Design review of a minibinder against a mannose-6-phosphate isomerase type II C-terminal domain

The target is a protein containing a mannose-6-phosphate isomerase type II C-terminal domain. Its site lies mostly on beta strands and mixes aliphatic, aromatic and charged side chains. Nothing here has been measured: structures and effects on binding are all computed.

Target sequence: MNIVTKPWGSYKDLERNCFRVVKIITISPNQRFSLQKHFKREEFWYILSGTGIITLDSVTKNVSSKDHFYIPIGLIHRLQSGNDGIEFLEIQQGECNEFDIVRIEDDYNRVTNKI

Starting 90-residue binder: MSEAERARRLFREAISLLAELVITHVRYQKAIADGGGDADALFRRFAELARRFEEVVAQIRGPAPDLYDPEIIDIYRFLKREMREAEAAQ

Predicted starting complex, target first:
């Protein structure tokens, strides 16, 4: 399986088609991916290892292994890892398209919309 | 169908079943937290999906070990244990 490298970590696809994507995602220690939302898909997350902080709209929570989350269409979300990083399973369902993303905040300057 | 083609088909089926197991687990946990009436049906669906997953995985072993991803089995074991613990806490 191919690993896709990102500034915050990496992922590998276990399944990819137009209505479902299954990824194992690794967040490097003390990193976070962009604060983001999607218009056409929902997501199910299952934390496999590590600790960190999840953001769901305006709410932040601590996360650890065995925690799970449902992310409906349009919900703003981000996961930030602690000192040991995070590994989690992500399942996307709906109309799955890599271009269906709005980044609201990004530590790596990939946000194109500023006021 | 060659052994390799059959193993790849079975692995894809196992991944699809794993995705359904995760979704069903997440929905079950929400149902028991909300006091919803669907919890028993979701638990039975999980059990049926788990049986099918084990049957599929049992067919993959042997001549194509390179196609076997042990991480998938570890994820399944986590889910199965979590479902048993969640049901027992009811």
């Amino acid at each position: 399986m191919n690993i896709v490298t990102k500034p915050w970590g990496s992922y590998k696809d276990l399944e990819r088609n137009c209505f479902r994507v299954v990824k194992i995602i690794t967040i490097s220690p003390n990193q976070r991916f962009s604060l983001q939302k999607h218009f056409k898909r929902e997501e199910f997350w299952y934390i496999l290892s590590g600790t960190g902080i999840i953001t769901l709209d305006s709410v932040t929570k601590n996360v650890s292994s065995k925690d799970h989350f449902y992310i409906p269409i349009g919900l703003i979300h981000r996961l930030q890892s602690g000192n040991d990083g995070i590994e989690f399973l992500e399942i996307q369902q709906g109309e799955c398209n890599e271009f269906d993303i709005v980044r609201i905040e990004d530590d790596y300057n990939r946000v194109t919309n500023k006021i | 169908m060659s052994e390799a083609e059959r193993a790849r088909r079975l692995f894809r089926e196992a991944i699809s079943l794993l995705a359904e197991l995760v979704i069903t687990h997440v929905r079950y946990q929400k149902a028991i937290a909300d006091g919803g009436g669907d919890a028993d049906a979701l638990f039975r669906r999980f059990a049926e999906l788990a049986r099918r997953f084990e049957e599929v995985v049992a067919q993959i072993r042997g001549p194509a070990p390179d196609l076997y991803d042990p991480e998938i089995i570890d994820i399944y074991r986590f889910l199965k244990r979590e479902m048993r613990e969640a049901e027992a806490a009811q």

The binder's helix 1 lies across target Leu14, Arg20, Ile91, Phe44 and Tyr70, while helix 3 meets target Leu48. Each variant is built on and compared with the baseline, the best design so far.

F11L/H25I/D69R/I72Q is predicted to engage the target far less strongly than the baseline. Binder Phe11 originally rests against target Met1, while the other three positions make little contact. The variant cannot be placed reliably, so the cause is unresolved.

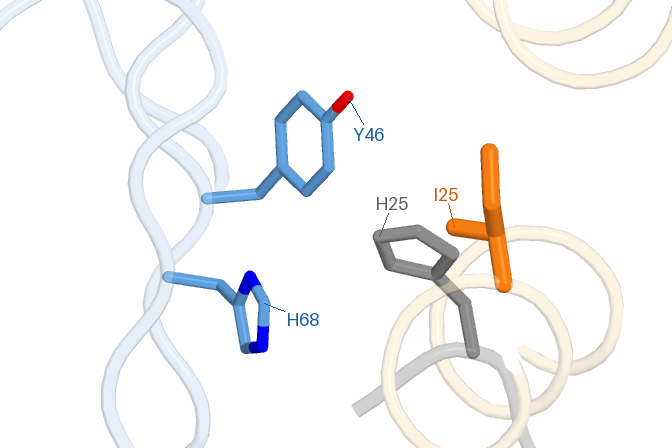
H25I is shown near target Tyr46 and His68, with the old side chain gray, the new one orange and target residues blue. Here and below, any dashes link polar atoms that lie close in one sampled model; a bond that most other predictions lack is treated as absent in the text.

With A19V/H25W/V26I/I75L, predicted binding deteriorates. Binder Val19 adds target Val22 and Trp25 meets target His68, but Ile26 lacks the contact with target Tyr70, and position 75 trades target Leu48 for Tyr46. The binder shifts, suggesting that the added bulk rearranges the fit.

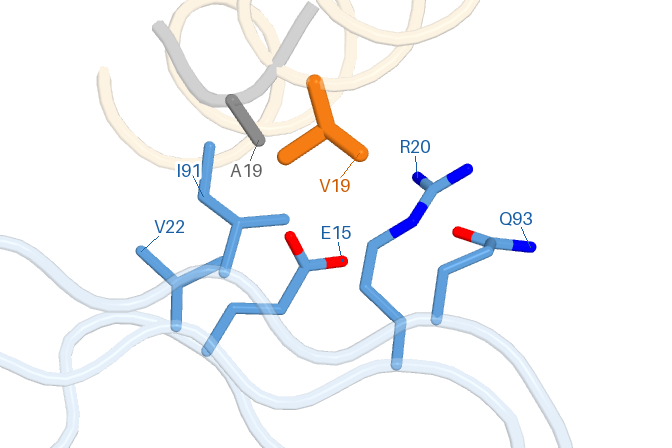
A19V is shown beside target Arg20, Val22 and Ile91.

The model estimates that S16E/E20Y/I23H/H25V greatly diminishes binding, and it finds no dependable pose. Losing binder Glu20's salt bridge to target Arg20 may contribute, as may putting polar histidine where Ile23 covers target Phe44 and Ile91.

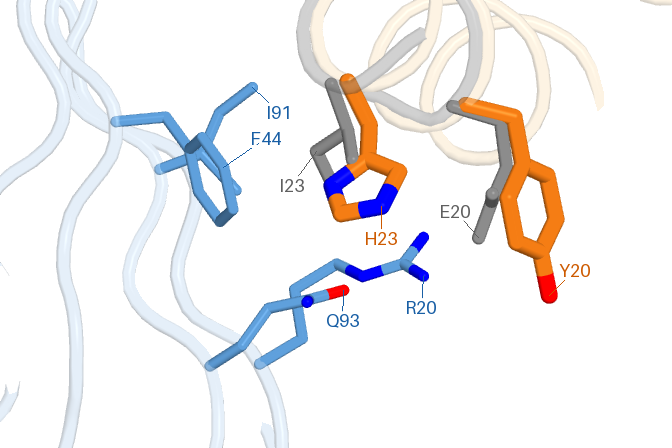
I23H and E20Y are overlaid on the baseline pose near target Arg20, Phe44 and Ile91.

The computed affinity of Q29Y/I75E comes out behind the baseline. Binder Tyr29 leans on target His68, and Glu75 keeps touching target Leu48 while adding a hydrogen bond to Tyr46 and a salt bridge to Lys66. These gains may not repay the cost of stripping water from a carboxylate.

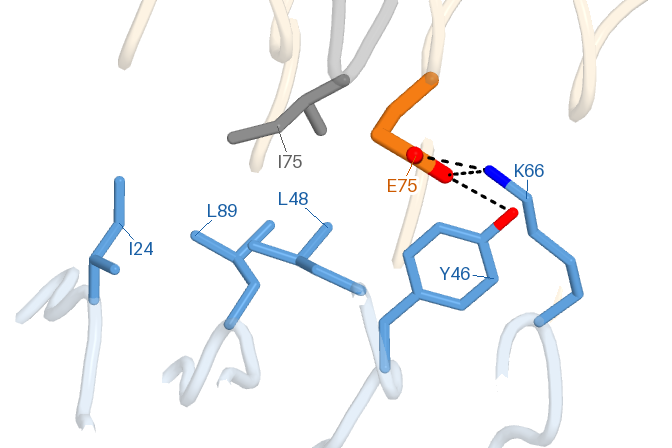
I75E is shown among target Tyr46, Leu48 and Lys66.

S16D/I23S is predicted to be a strongly affinity-reducing change. Binder Asp16 pairs with target Arg20 but approaches the like-charged Glu15. At position 23, serine retains target Phe44 and loses Ile91, so reduced hydrophobic cover is a plausible cause.

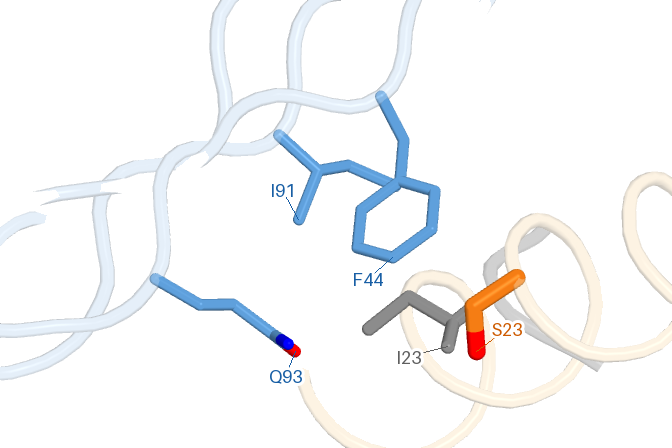
I23S is shown facing target Phe44, Ile91 and Gln93.

Should the binder carry A19E/V22L/I23V/R81W, its affinity is expected to fall sharply. Binder Arg81's positive charge no longer sits near target Lys66, but three residues surrounding target Ile91 change together. No reliable complex emerges, perhaps because glutamate fits poorly in Ala19's place.

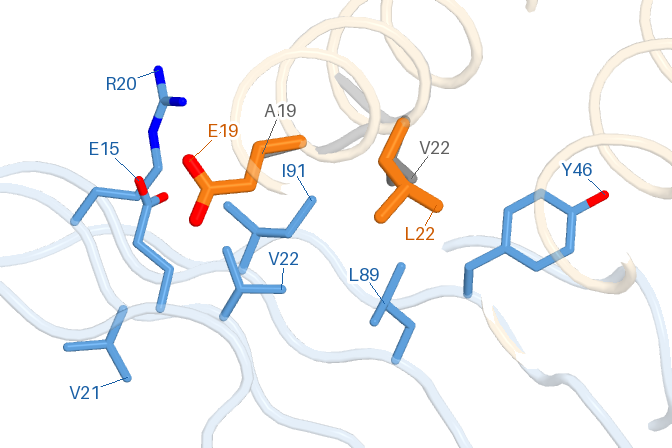
A19E and V22L are overlaid on the baseline pose near target Arg20, Leu89 and Ile91.

I15Q/Q29E is modelled as engaging the target less strongly than the baseline. Binder Gln15 still touches target Leu14, and Glu29 turns a marginal contact with target His68 into a hydrogen bond. A polar amide may be a poorer partner for leucine than isoleucine is.

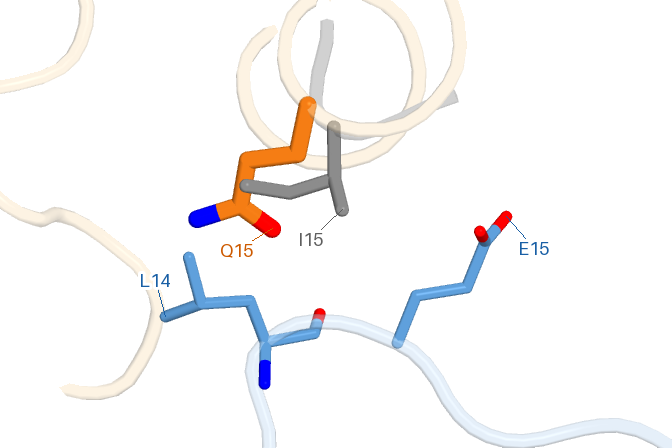
I15Q is shown next to target Leu14 and Glu15.

With E20Y/V22F/V26L/E71Q, predicted binding deteriorates severely. Binder Phe22 reaches beyond target Ile91 to Phe44, Trp45, Tyr46 and Leu89, and Gln71 hydrogen-bonds to target Glu87. However, Tyr20 replaces the salt bridge to target Arg20 with a hydrogen bond, and Leu26 misses target Tyr70. These losses, or crowding by the new ring, may outweigh the gains.

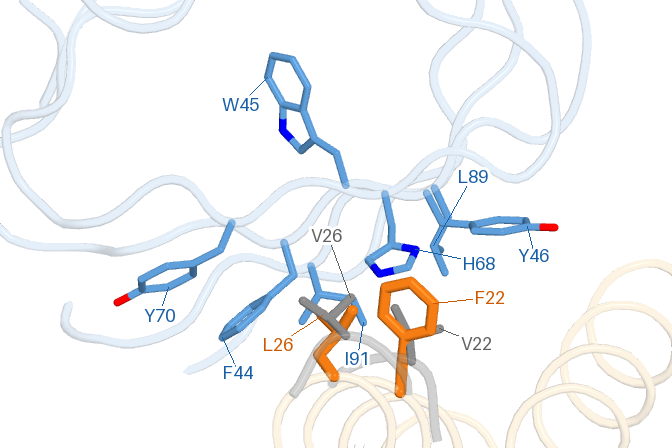
V22F and V26L are shown among target Phe44, Tyr46, Tyr70 and Ile91.

The model estimates that A19L/E20R/R27K/E82K greatly diminishes binding. With no trustworthy pose, the explanation is tentative: binder Leu19 adds bulk against target Arg20 and Ile91, and reversing the charge at binder position 20 would turn a salt bridge into repulsion.

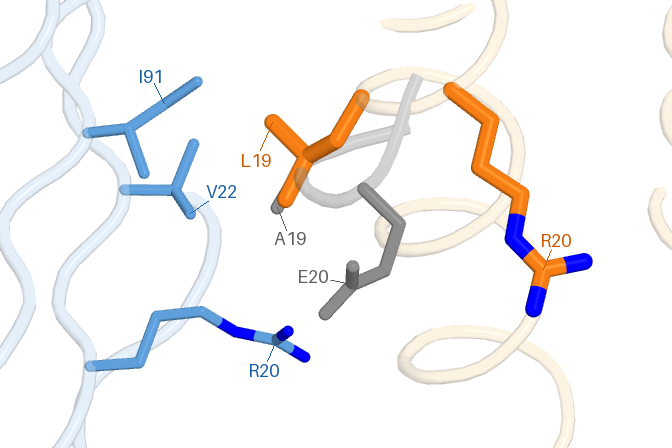
A19L and E20R are shown near target Arg20, Val22 and Ile91.

The predicted affinity of I15L/E20S comes out far behind the baseline. Binder Leu15 preserves the contact with target Leu14, whereas Ser20 offers target Arg20 only a hydrogen bond in place of packing and charge pairing. That loss is the likelier cause, though the changes are not separated.

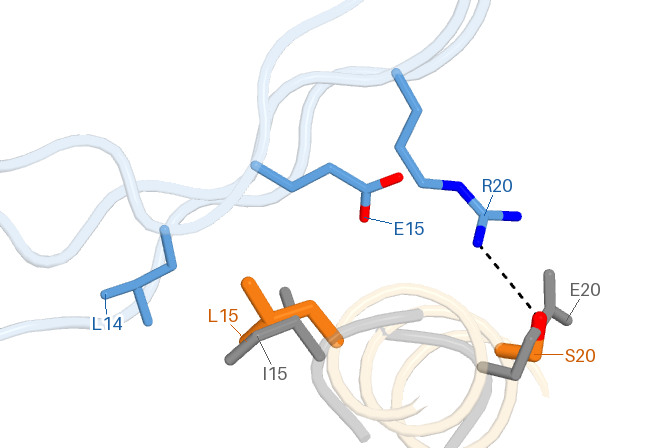
I15L and E20S are shown beside target Leu14, Glu15 and Arg20.

S16W/A19Y is computed to be a strongly affinity-reducing change. Two small binder residues near target Arg20 become large aromatics, and no convincing pose results. The rings probably keep helix 1 from seating against the strands.

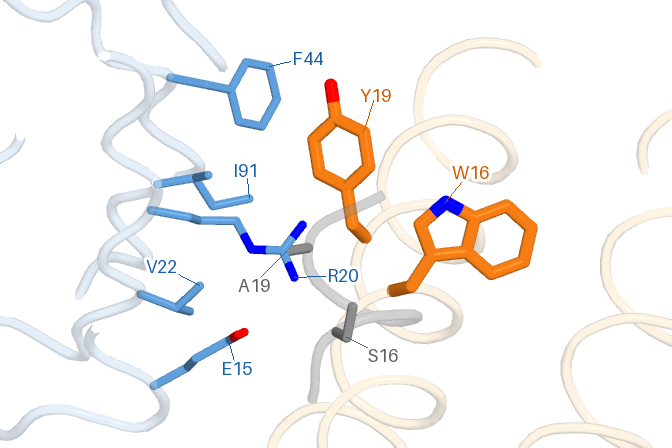
A19Y and S16W are overlaid on the baseline pose near target Glu15, Arg20 and Ile91.

Should the binder carry S16D/D66E/L67G/E71R, its affinity is expected to rise. Binder Arg71 replaces repulsion from target Glu87 with a salt bridge and lies against Leu48. In the binder's loop, Glu66 gains a hydrogen bond to the backbone of target Met1, Gly67 grazes the surface, and Asp69 reaches target Ile24. Binder Asp16 again pairs with target Arg20. The charge reversal is a plausible contributor, but is not isolated. All four changes enter the baseline.

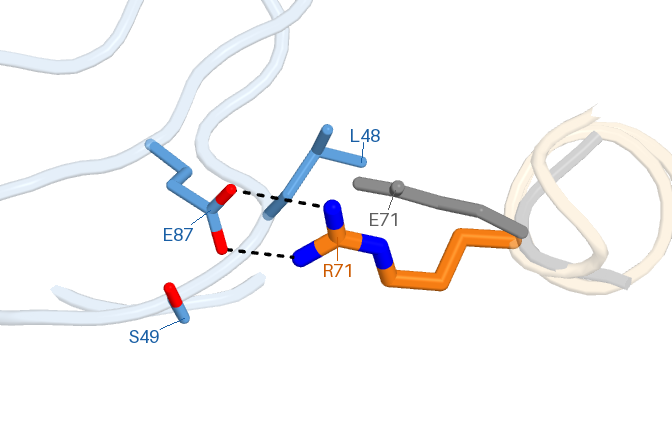
E71R is shown near target Leu48 and Glu87, with the previous binder overlaid on the new pose.

V26I/R71E is predicted to engage the target more strongly than this baseline. Binder Ile26 keeps target Phe44 and exchanges Tyr70 for His68, while binder Ile23, His25 and Gln29 gain packing. Glu71 again approaches target Glu87, but now finds a salt bridge with Lys12. Better seating of helix 1 may explain the gain, and both changes carry forward.

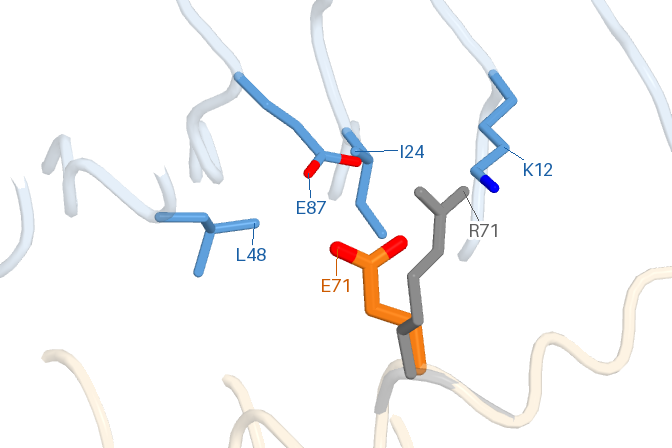
R71E is shown near target Lys12, Ile24 and Glu87, with the previous binder overlaid on the new pose.

With A19D/E71F, predicted binding deteriorates drastically, and the binder's placement becomes uncertain. Phe71 cannot keep the salt bridge to target Lys12, and Asp19 puts a charge where alanine meets target Ile91. Either could be costly.

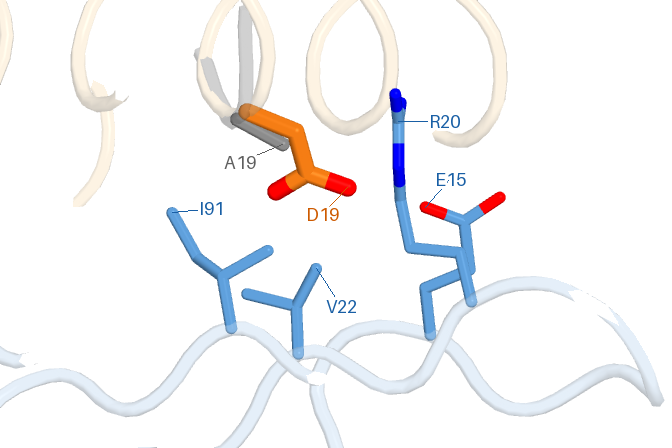
A19D is overlaid on the baseline pose near target Arg20, Val22 and Ile91.

The model estimates that I26V/E82Y greatly diminishes binding. Binder Val26 retains target Phe44 and His68 and adds Tyr70, so its contacts do not explain the drop. On helix 3, Tyr82 gives up Glu82's salt bridge to target Lys66, which may matter more.

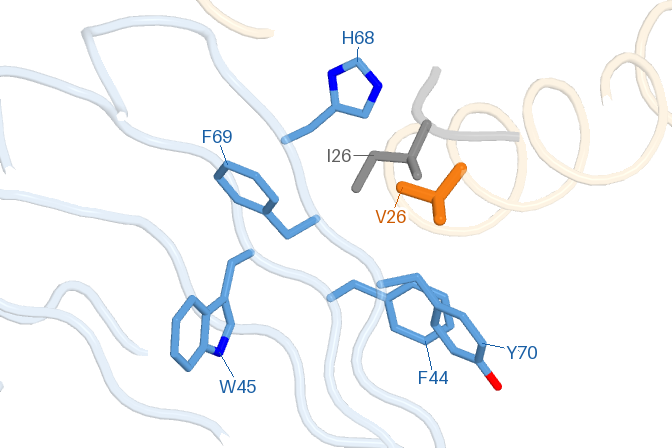
I26V is shown among target Phe44, His68 and Tyr70.

The computed affinity of D16S/E71R comes out ahead of the baseline. Binder Ser16 forgoes a salt bridge but hydrogen-bonds to target Glu15 and Arg20, while Arg71 pairs with target Glu87. Removing two like-charge approaches probably helps. The binder shifts, bringing its Arg27 into a salt bridge with target Glu42 and drawing its Ile23 off target Phe44 and Ile91. Both changes are kept.

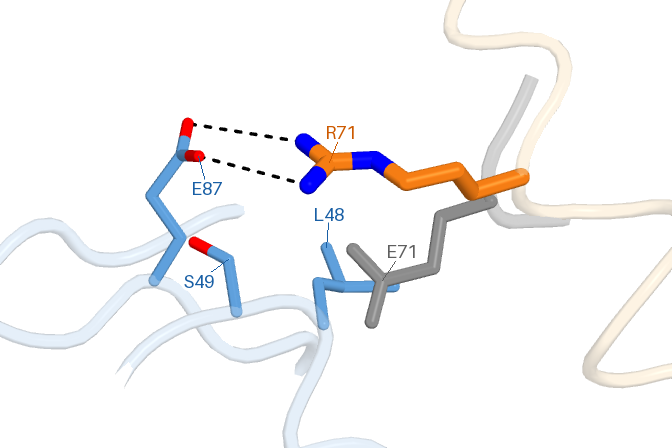
E71R is shown beside target Leu48, Ser49 and Glu87, with the previous binder overlaid on the new pose.

D74T/F78Q is predicted to be roughly affinity-neutral. Binder position 74 loses only a glancing contact. Gln78 drops Phe78's contact with target His68 but stays against Tyr46, hydrogen-bonds to it and reaches Lys66 as the pose shifts. The exchanges appear to balance, and the baseline stands.

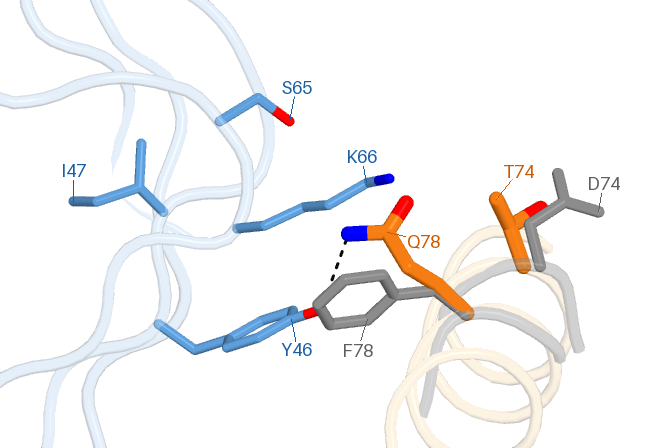
F78Q and D74T are shown near target Tyr46 and Lys66, with the previous binder overlaid on the new pose.

Should the binder carry R12G/D69N, its affinity is expected to fall. Binder Asn69 only brushes target Ile24, which Asp69 rests against, and a shift costs binder Ser16 its hydrogen bond to target Glu15. Binder Arg12 has no consistent contact, but glycine there may destabilize helix 1.

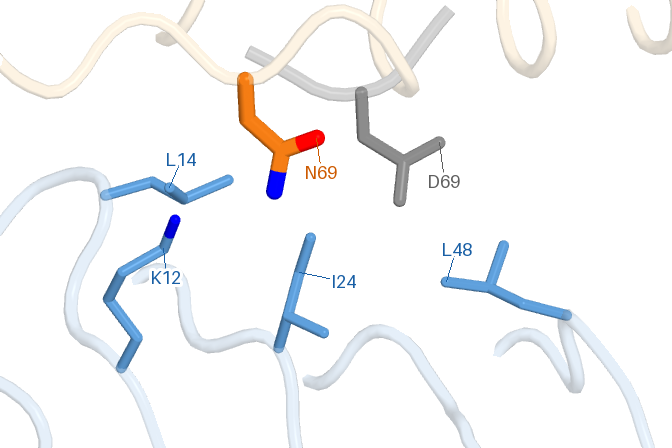
D69N is shown near target Lys12, Leu14 and Ile24.

The best design overall is the D16S/E71R variant, which differs from the start by V26I/D66E/L67G/E71R. It is predicted to bind far better than the start, with a confidently modelled interface.

Final sequence: MSEAERARRLFREAISLLAELVITHIRYQKAIADGGGDADALFRRFAELARRFEEVVAQIRGPAPEGYDPRIIDIYRFLKREMREAEAAQ

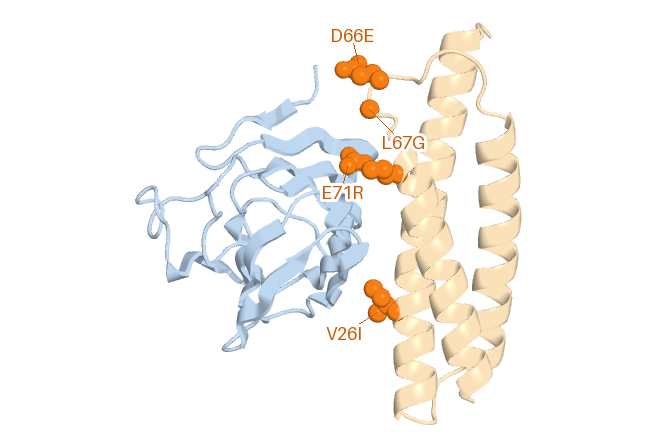
The final complex is shown with the target pale blue, the binder pale orange and side chains that differ from the start as orange spheres.

The predictions favor a binder with a compact aliphatic face on helix 1: Ile15 against target Leu14, Ala19 and Val22 against target Ile91, and Ile26 against target Phe44 and Tyr70. Binder Ile23 is worth keeping, although its partners vary with the pose. On helix 3, hydrophobic Ile75 suits target Tyr46, Leu48 and Leu89, while position 78 appears to accept phenylalanine or glutamine.

Around this core, they favor complementary charges, with binder Glu20, Arg27 and Arg71 facing target Arg20, Glu42 and Glu87, respectively. A small hydrogen-bonding serine suits binder position 16, and Asp69 and Glu82 are prudent to retain. They argue against bulk or charge at binder position 19, larger residues at 22, loss of the acid at 20, and polar replacements at 15, 23 or 75. Because every variant combines changes, each of these preferences remains an inference.